# Mutations in a minibinder against an oomycete peptidase S26 protein

The starting design is a helical, 70-residue minibinder that sits on a loop-rich surface of a peptidase S26 domain-containing protein from Oomycota. All structures and outcomes here are predicted rather than measured, and real binding may differ.

Target sequence: MAGRPTFVRNAALLLGWTFTVKHNVCDFIYGVGRSMEPVIPDGSVAVIDRLTPHWRAYQRGDVVLLRSPTRKDGSFVIKRILAMEGDTVELQPRFDQSRADRVVVPKGHLWVEGDNATMSVDSRHIGAVPAALMEGRVQAIAWPLERMGRIR

Starting binder: MSKEEEKRIIEKGREAIKNGDWYLLHEVGSRLMYAKQRGELTPELKKILKEMRKNYPEYMDKNQPLLFED

Computed backbone of the complex, before any changes:
């Protein structure tokens, strides 16, 4: 079978590279919500680092952007990783349980929680989430100016 | 796992399928994952897991991948 024309191959490679860079370098996210207050105030614009997950495994304490497993609209949420594969964690009681269940975070999963417990629905309620849902690490606040800076 | 907890998980799984409730799908899926880790997946729990995957295959494969690895 004859090869494709060079300009078509190069255009396809460029489009693939451009898509990869956009999804693997960094981004800005508005509409953070209240679940990470006070560290990330509601209405903030956050800087998302999509490059680090390709070079470094996620770690406990990382603030991450992930696709919500519970929302049909494909919305993103920002949470903090508090436990990782193999850690024992406490899942809130549900389904006729009288007390919280002690569970082990499964392989390929992360346990995520919002810093503002009263405004966060997270792993405490729904269990561990697949690491594949992670879209990047939150590095900094870019807006508002009085909160601009690296995330702690 | 108690028989009462098993019955409730199955009921909630069917409710989630009927209503398309992704929150409840994830909650039930997490409980099934932990039961799988403990070797406590009964035939009835495996049945509801198959029903969830049949009705929402792309969702379950993306959000609950280890449930379907043997």
């Amino acid at each position: 079978m004859a090869g494709r024309p060079t300009f078509v191959r190069n255009a396809a490679l460029l489009l693939g590279w451009t898509f990869t860079v956009k999804h693997n370098v960094c981004d800005f996210i508005y509409g953070v919500g209240r679940s990470m207050e006070p560290v990330i105030p509601d209405g903030s614009v956050a800087v998302i680092d999509r490059l680090t997950p390709h070079w470094r495994a996620y770690q406990r304490g990382d603030v991450v952007l992930l696709r919500s497993p519970t929302r049909k609209d494909g919305s993103f949420v920002i949470k903090r990783i508090l436990a990782m594969e193999g850690d024992t964690v406490e899942l809130q009681p549900r389904f006729d349980q009288s007390r919280a269940d002690r569970v082990v975070v499964p392989k390929g999963h992360l346990w995520v929680e919002g810093d503002n417990a009263t405004m966060s629905v997270d792993s405490r309620h729904i269990g561990a989430v697949p690491a594949a849902l992670m879209e990047g690490r939150v590095q900094a606040i870019a807006w508002p100016l009085e909160r601009m800076g690296r995330i702690r | 796992m108690s028989k009462e907890e098993e019955k409730r998980i199955i009921e909630k799984g069917r409710e989630a399928i009927k209503n398309g409730d992704w929150y409840l799908l994830h909650e039930v899926g997490s409980r099934l994952m932990y039961a799988k880790q403990r070797g406590e997946l009964t035939p009835e729990l495996k049945k509801i897991l198959k029903e969830m995957r049949k009705n929402y295959p792309e969702y379950m494969d993306k959000n609950q991948p280890l449930l379907f690895e043997d």

The binder's helix 2 supplies most of the interface, crossing the target loops around T70, F95 and I126. Helix 1 lies beside target F95 to Q97, while helix 4 and the tail reach target P69 and P106, respectively. Each variant adds one mutation to the baseline, the best design so far, and is compared with it.

## I9E

With I9E, computed binding goes down. The helix 1 isoleucine only grazes target F95, yet the variant cannot be placed reliably on the target. A charge may be unwelcome beside that ring or within the binder's fold.

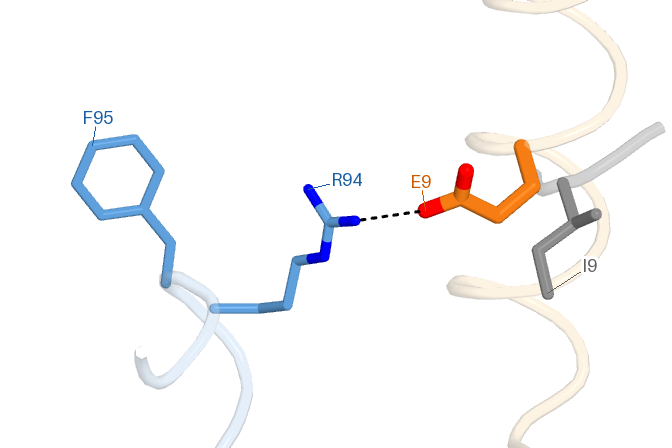
Binder I9E beside target R94 and F95, with the old side chain gray, the new one orange and target residues blue. Only one of the repeated predictions is pictured each time, with dashes for its possible hydrogen bonds; only those that persist from model to model count as bonds in the text.

## E27I

E27I ranks about level with the baseline and is not adopted. In helix 2, isoleucine preserves the glutamate's contacts with target F95 and I126 but loses its salt bridge to R94. Nonpolar packing may compensate for the missing charge pair.

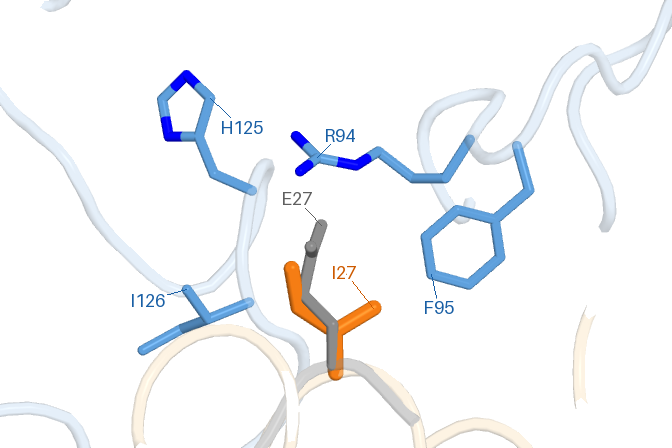
Binder E27I with target R94, F95, H125 and I126.

## P65F

The tail mutation P65F makes little difference to the ranking, so proline stays. Proline brushes target P130, whereas phenylalanine finds no stable partner for its ring. Neighboring binder L66 loses contact with target P106, K107 and H109, apparently at little cost.

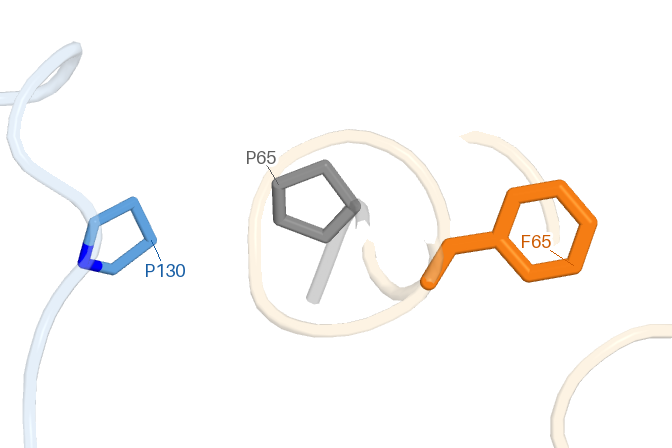
Binder P65F near target P130.

## R31Y

R31Y ranks far worse. From helix 2, arginine lies against target L91, R94 and F95 and hydrogen-bonds to the Q92 backbone. The variant has no dependable docked arrangement, perhaps because a rigid ring cannot reproduce arginine's flexible reach and polar tip.

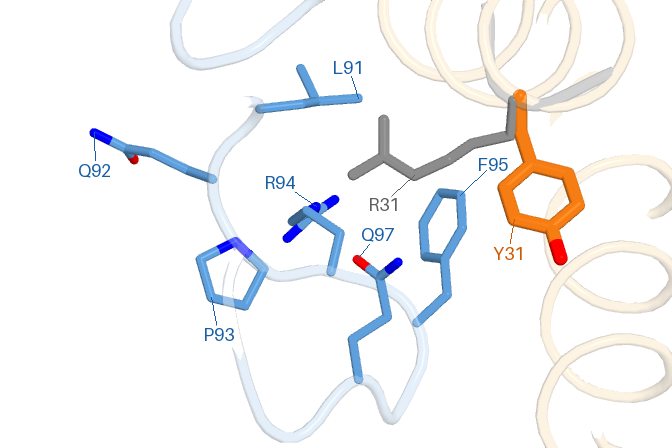
Binder R31Y, overlaid on the earlier pose, with target L91 to F95 and Q97.

## L24F

Computed binding goes up with L24F, which becomes the baseline. The contacts do not explain why. Leucine in helix 2 rests on target F95, while phenylalanine only skims R94. Binder V28 also leaves target F95, and binder H26 loses its contact with target T70 and its hydrogen bond to the I126 backbone.

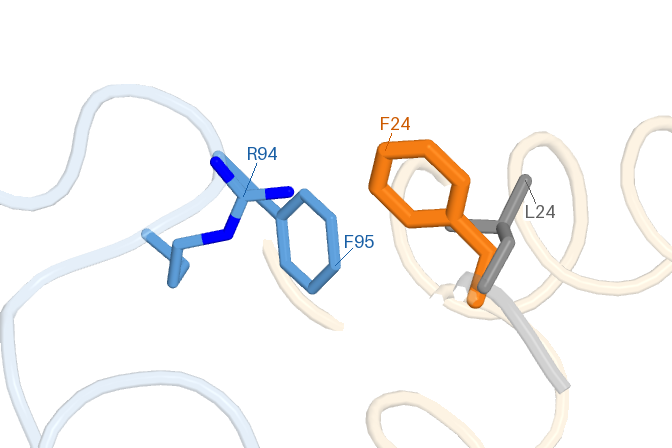
Binder L24F beside target R94 and F95.

## Y23I

The Y23I variant ranks worse than the new baseline. Tyrosine reaches from helix 2 across target T70, V121 and I126, but the shorter isoleucine meets only T70, suggesting that the ring's span matters. Binder E27 also loses its salt bridge to target R94, and binder E5 parts from target Q97.

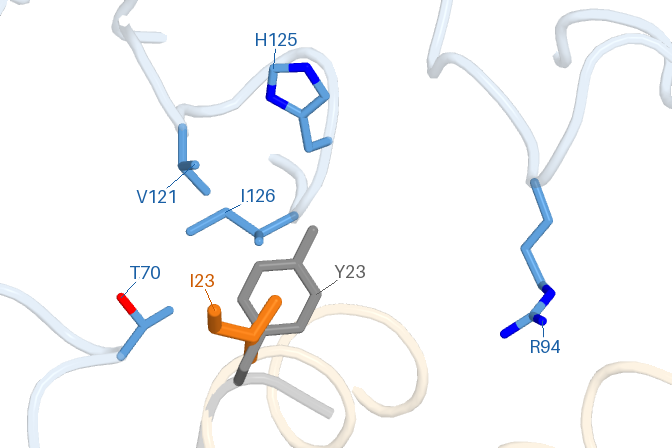
Binder Y23I among target T70, R94, V121, H125 and I126.

## R8M

R8M leaves computed binding essentially unchanged and is set aside. In this baseline, the helix 1 arginine touches target F95 and D96 without forming a salt bridge. Methionine retains the F95 contact, plausibly standing in for arginine's hydrocarbon stem.

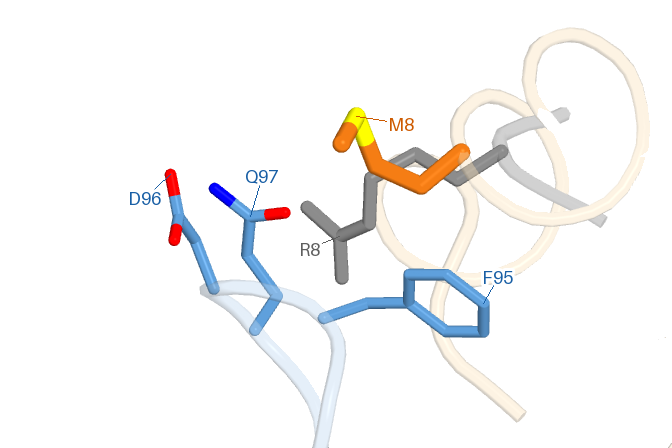
Binder R8M with target F95, D96 and Q97.

## Q37M

Computed binding drops sharply with Q37M. The helix 2 glutamine hydrogen-bonds to the backbone of target V104, and the variant's position on the target is uncertain. Methionine is similar in length but lacks the amide, which points to a role for that polar group.

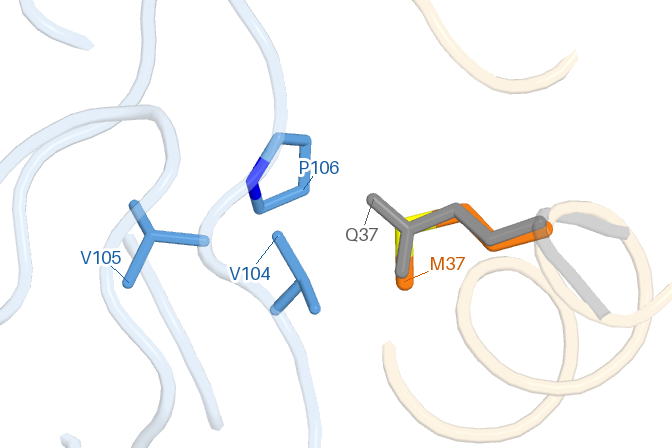
Binder Q37M, overlaid on the earlier pose, with target V104, V105 and P106.

## E5S

E5S ranks better and joins L24F in the baseline. The helix 1 glutamate hydrogen-bonds to target Q97 but sits near the similarly charged D101. Serine bonds to the target F95 backbone instead. Relief of repulsion, the new bond or both may account for the gain, which comes even though binder R38 loses its hydrogen bond to the target R102 backbone.

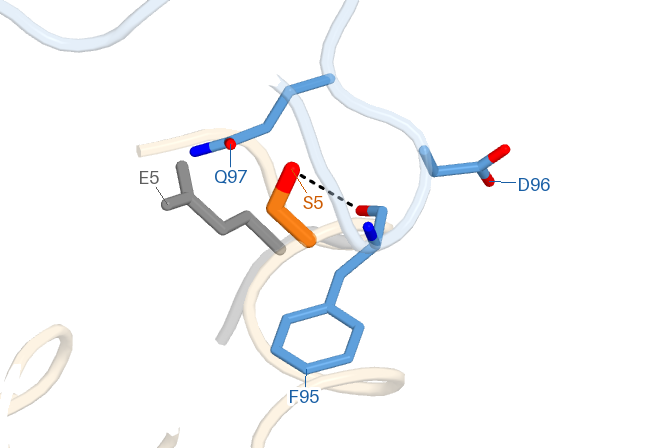
Binder E5S beside target F95, D96 and Q97.

## Y23W

Y23W sends computed binding steeply down. Tryptophan keeps the tyrosine's contacts with target T70, V121 and I126 and adds H125, so its own contacts do not account for the loss. Binder H26 separates from target V129 and binder P65 from target H109, hinting that the larger ring disturbs the wider fit.

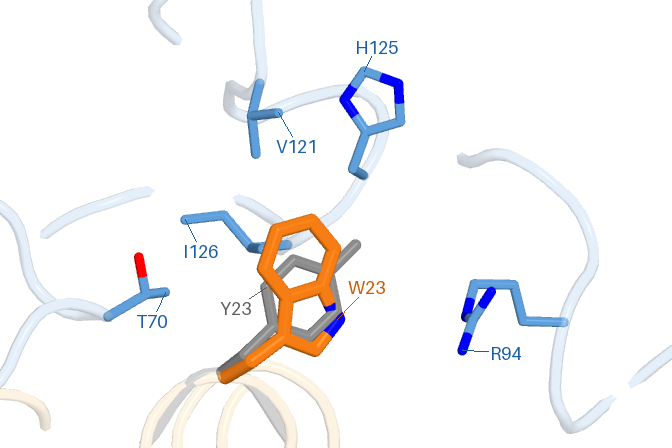
Binder Y23W among target T70, R94, V121, H125 and I126.

## R8I

With R8I, the design ranks worse. In the baseline carrying E5S, binder R8 forms a salt bridge with target D96 as well as touching F95. Isoleucine preserves only the F95 contact, making the lost charge pair a likely cause.

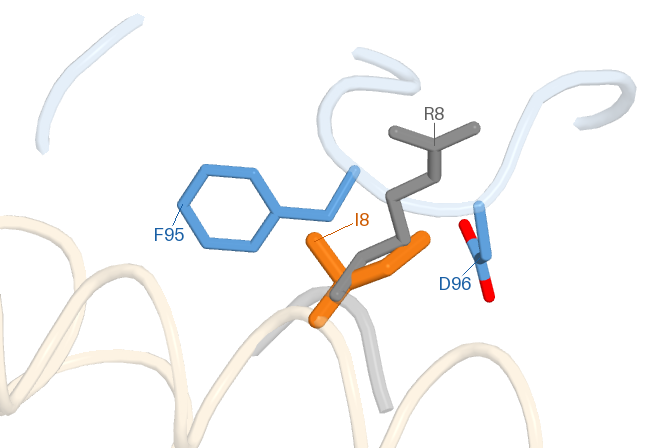
Binder R8I with target F95 and D96.

## R8L

R8L also lowers computed binding. Leucine touches target F95 and D96 but cannot replace the salt bridge. Methionine's earlier neutral result fits this reading, since its baseline has no such bridge to lose, although its unbranched shape could also matter.

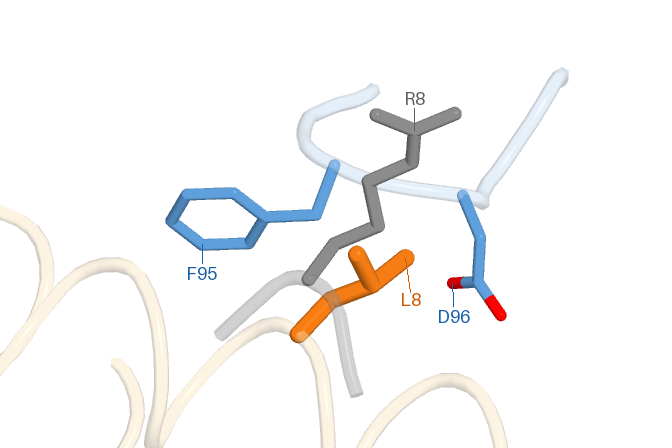
Binder R8L with target F95 and D96.

## H26F

H26F ranks far better and is carried forward with L24F and E5S. The helix 2 histidine contacts target P69, I126 and V129 and hydrogen-bonds to the A128 backbone. Phenylalanine gives up that bond, keeps the packing and extends it to target P130. This nonpolar patch probably suits a hydrophobic ring better than a polar one. Nearby, binder Y23 gains a hydrogen bond to target R94, and binder V28 returns to target F95.

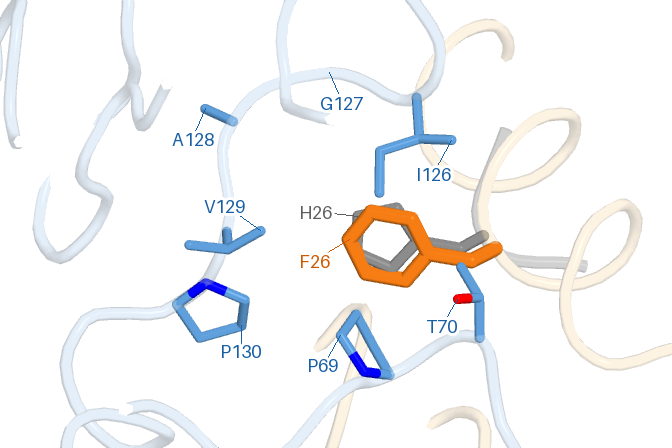
Binder H26F with target P69, T70 and I126 to P130.

## W22Y

The ranking holds steady with W22Y, and the baseline keeps tryptophan. Early in helix 2, tryptophan lies along target T70, R71 and K72. Tyrosine loses only R71, so a smaller aromatic seems sufficient for this loop.

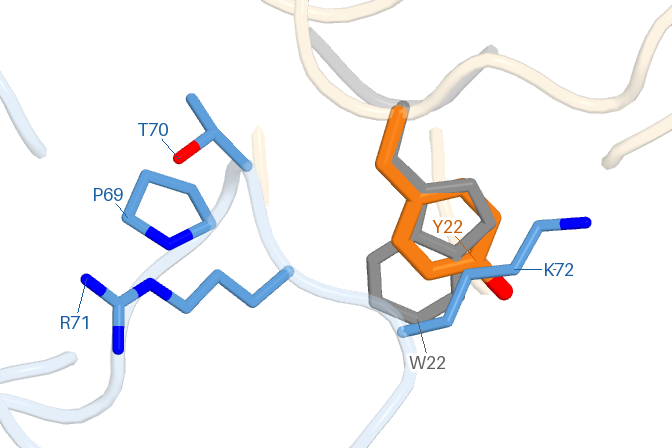
Binder W22Y beside target P69 to K72.

## E58D

E58D has no appreciable effect on computed binding and is not retained. Neither side chain makes lasting contact with the target from this helix 4 position, and the negative charge is conserved.

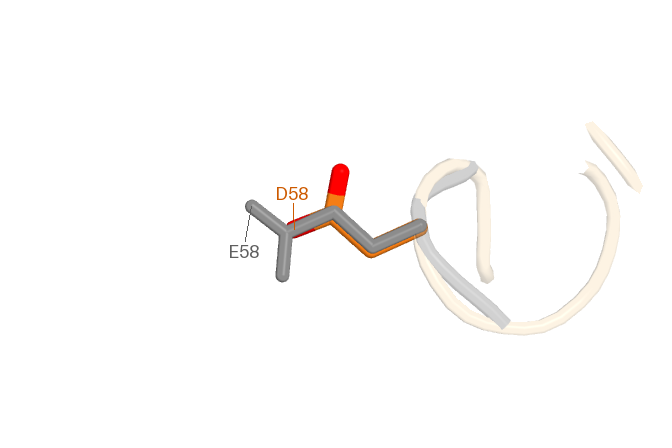
Binder E58D, with no target residue near enough to draw.

## E4N

The E4N variant ranks much like the baseline, which remains in place. Glutamate in helix 1 just reaches target D96, and asparagine makes equally faint contact with F95 and D96. The hydrogen bond from binder Y23 to target R94 disappears without an evident penalty.

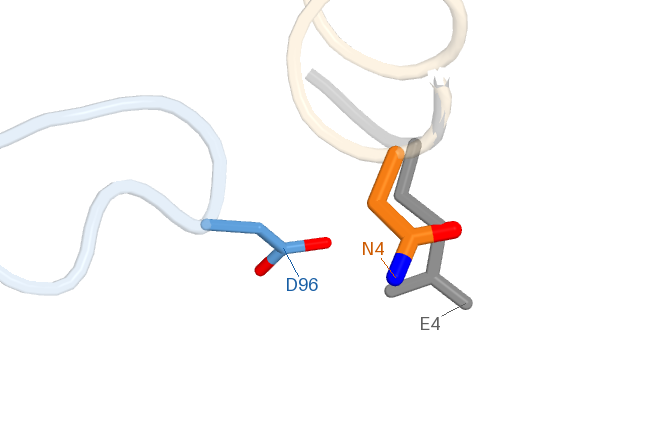
Binder E4N near target D96.

## L66T

Computed binding stays about the same with L66T, so leucine is kept. Leucine rests against target P106, K107 and H109, while the smaller, more polar threonine retains P106 and H109. Binder E69 loses its salt bridge to target K107, but new contacts, including binder Y34 with target P106, may offset this.

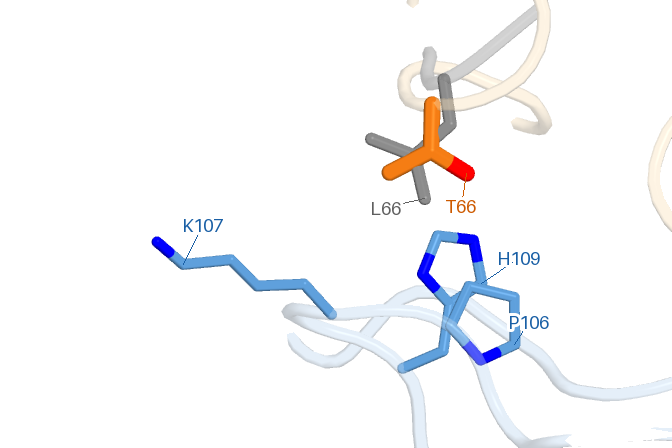
Binder L66T with target P106, K107 and H109.

## The design with E5S, L24F and H26F

The best design combines E5S, L24F and H26F. It ranks far better than the start, and its interface is predicted with confidence.

Final binder: MSKESEKRIIEKGREAIKNGDWYFLFEVGSRLMYAKQRGELTPELKKILKEMRKNYPEYMDKNQPLLFED

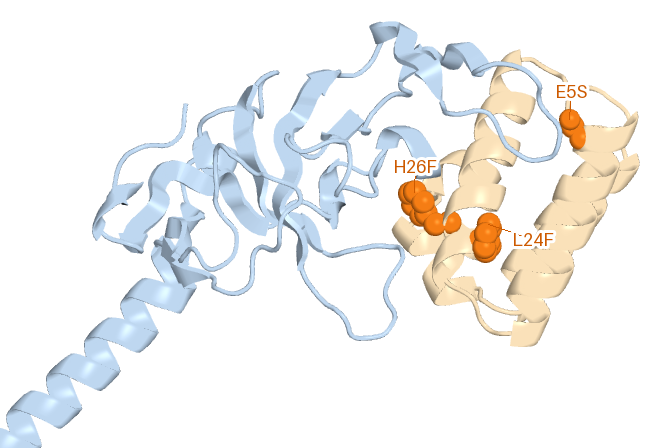
The final complex, with the target pale blue, the binder pale orange and the side chains changed by E5S, L24F and H26F as orange spheres.

## What the predictions favor

The predictions favor an interface carried by helix 2. Binder position 26 prefers a hydrophobic ring against target P69, I126, V129 and P130. At binder position 23, tyrosine suits the surface around target T70, V121 and I126 better than smaller isoleucine or bulkier tryptophan. Phenylalanine is preferred to leucine at binder position 24, for reasons that remain unclear. Binder R31 and Q37, long polar residues able to reach the target backbone, are worth keeping: tyrosine and methionine, respectively, rank far worse, although the Q37 bond is not among the final design's contacts.

Along helix 1, which faces target F95 and the acidic D96 and D101, the favored binder residues are a small, neutral serine at 5, arginine at 8 and nonpolar isoleucine at 9. Glutamate at 5 or 9 and branched hydrophobic residues at 8 are best avoided. Binder positions 4, 22, 27, 58, 65 and 66 each tolerate the one substitution tried, with no clear gain in predicted binding.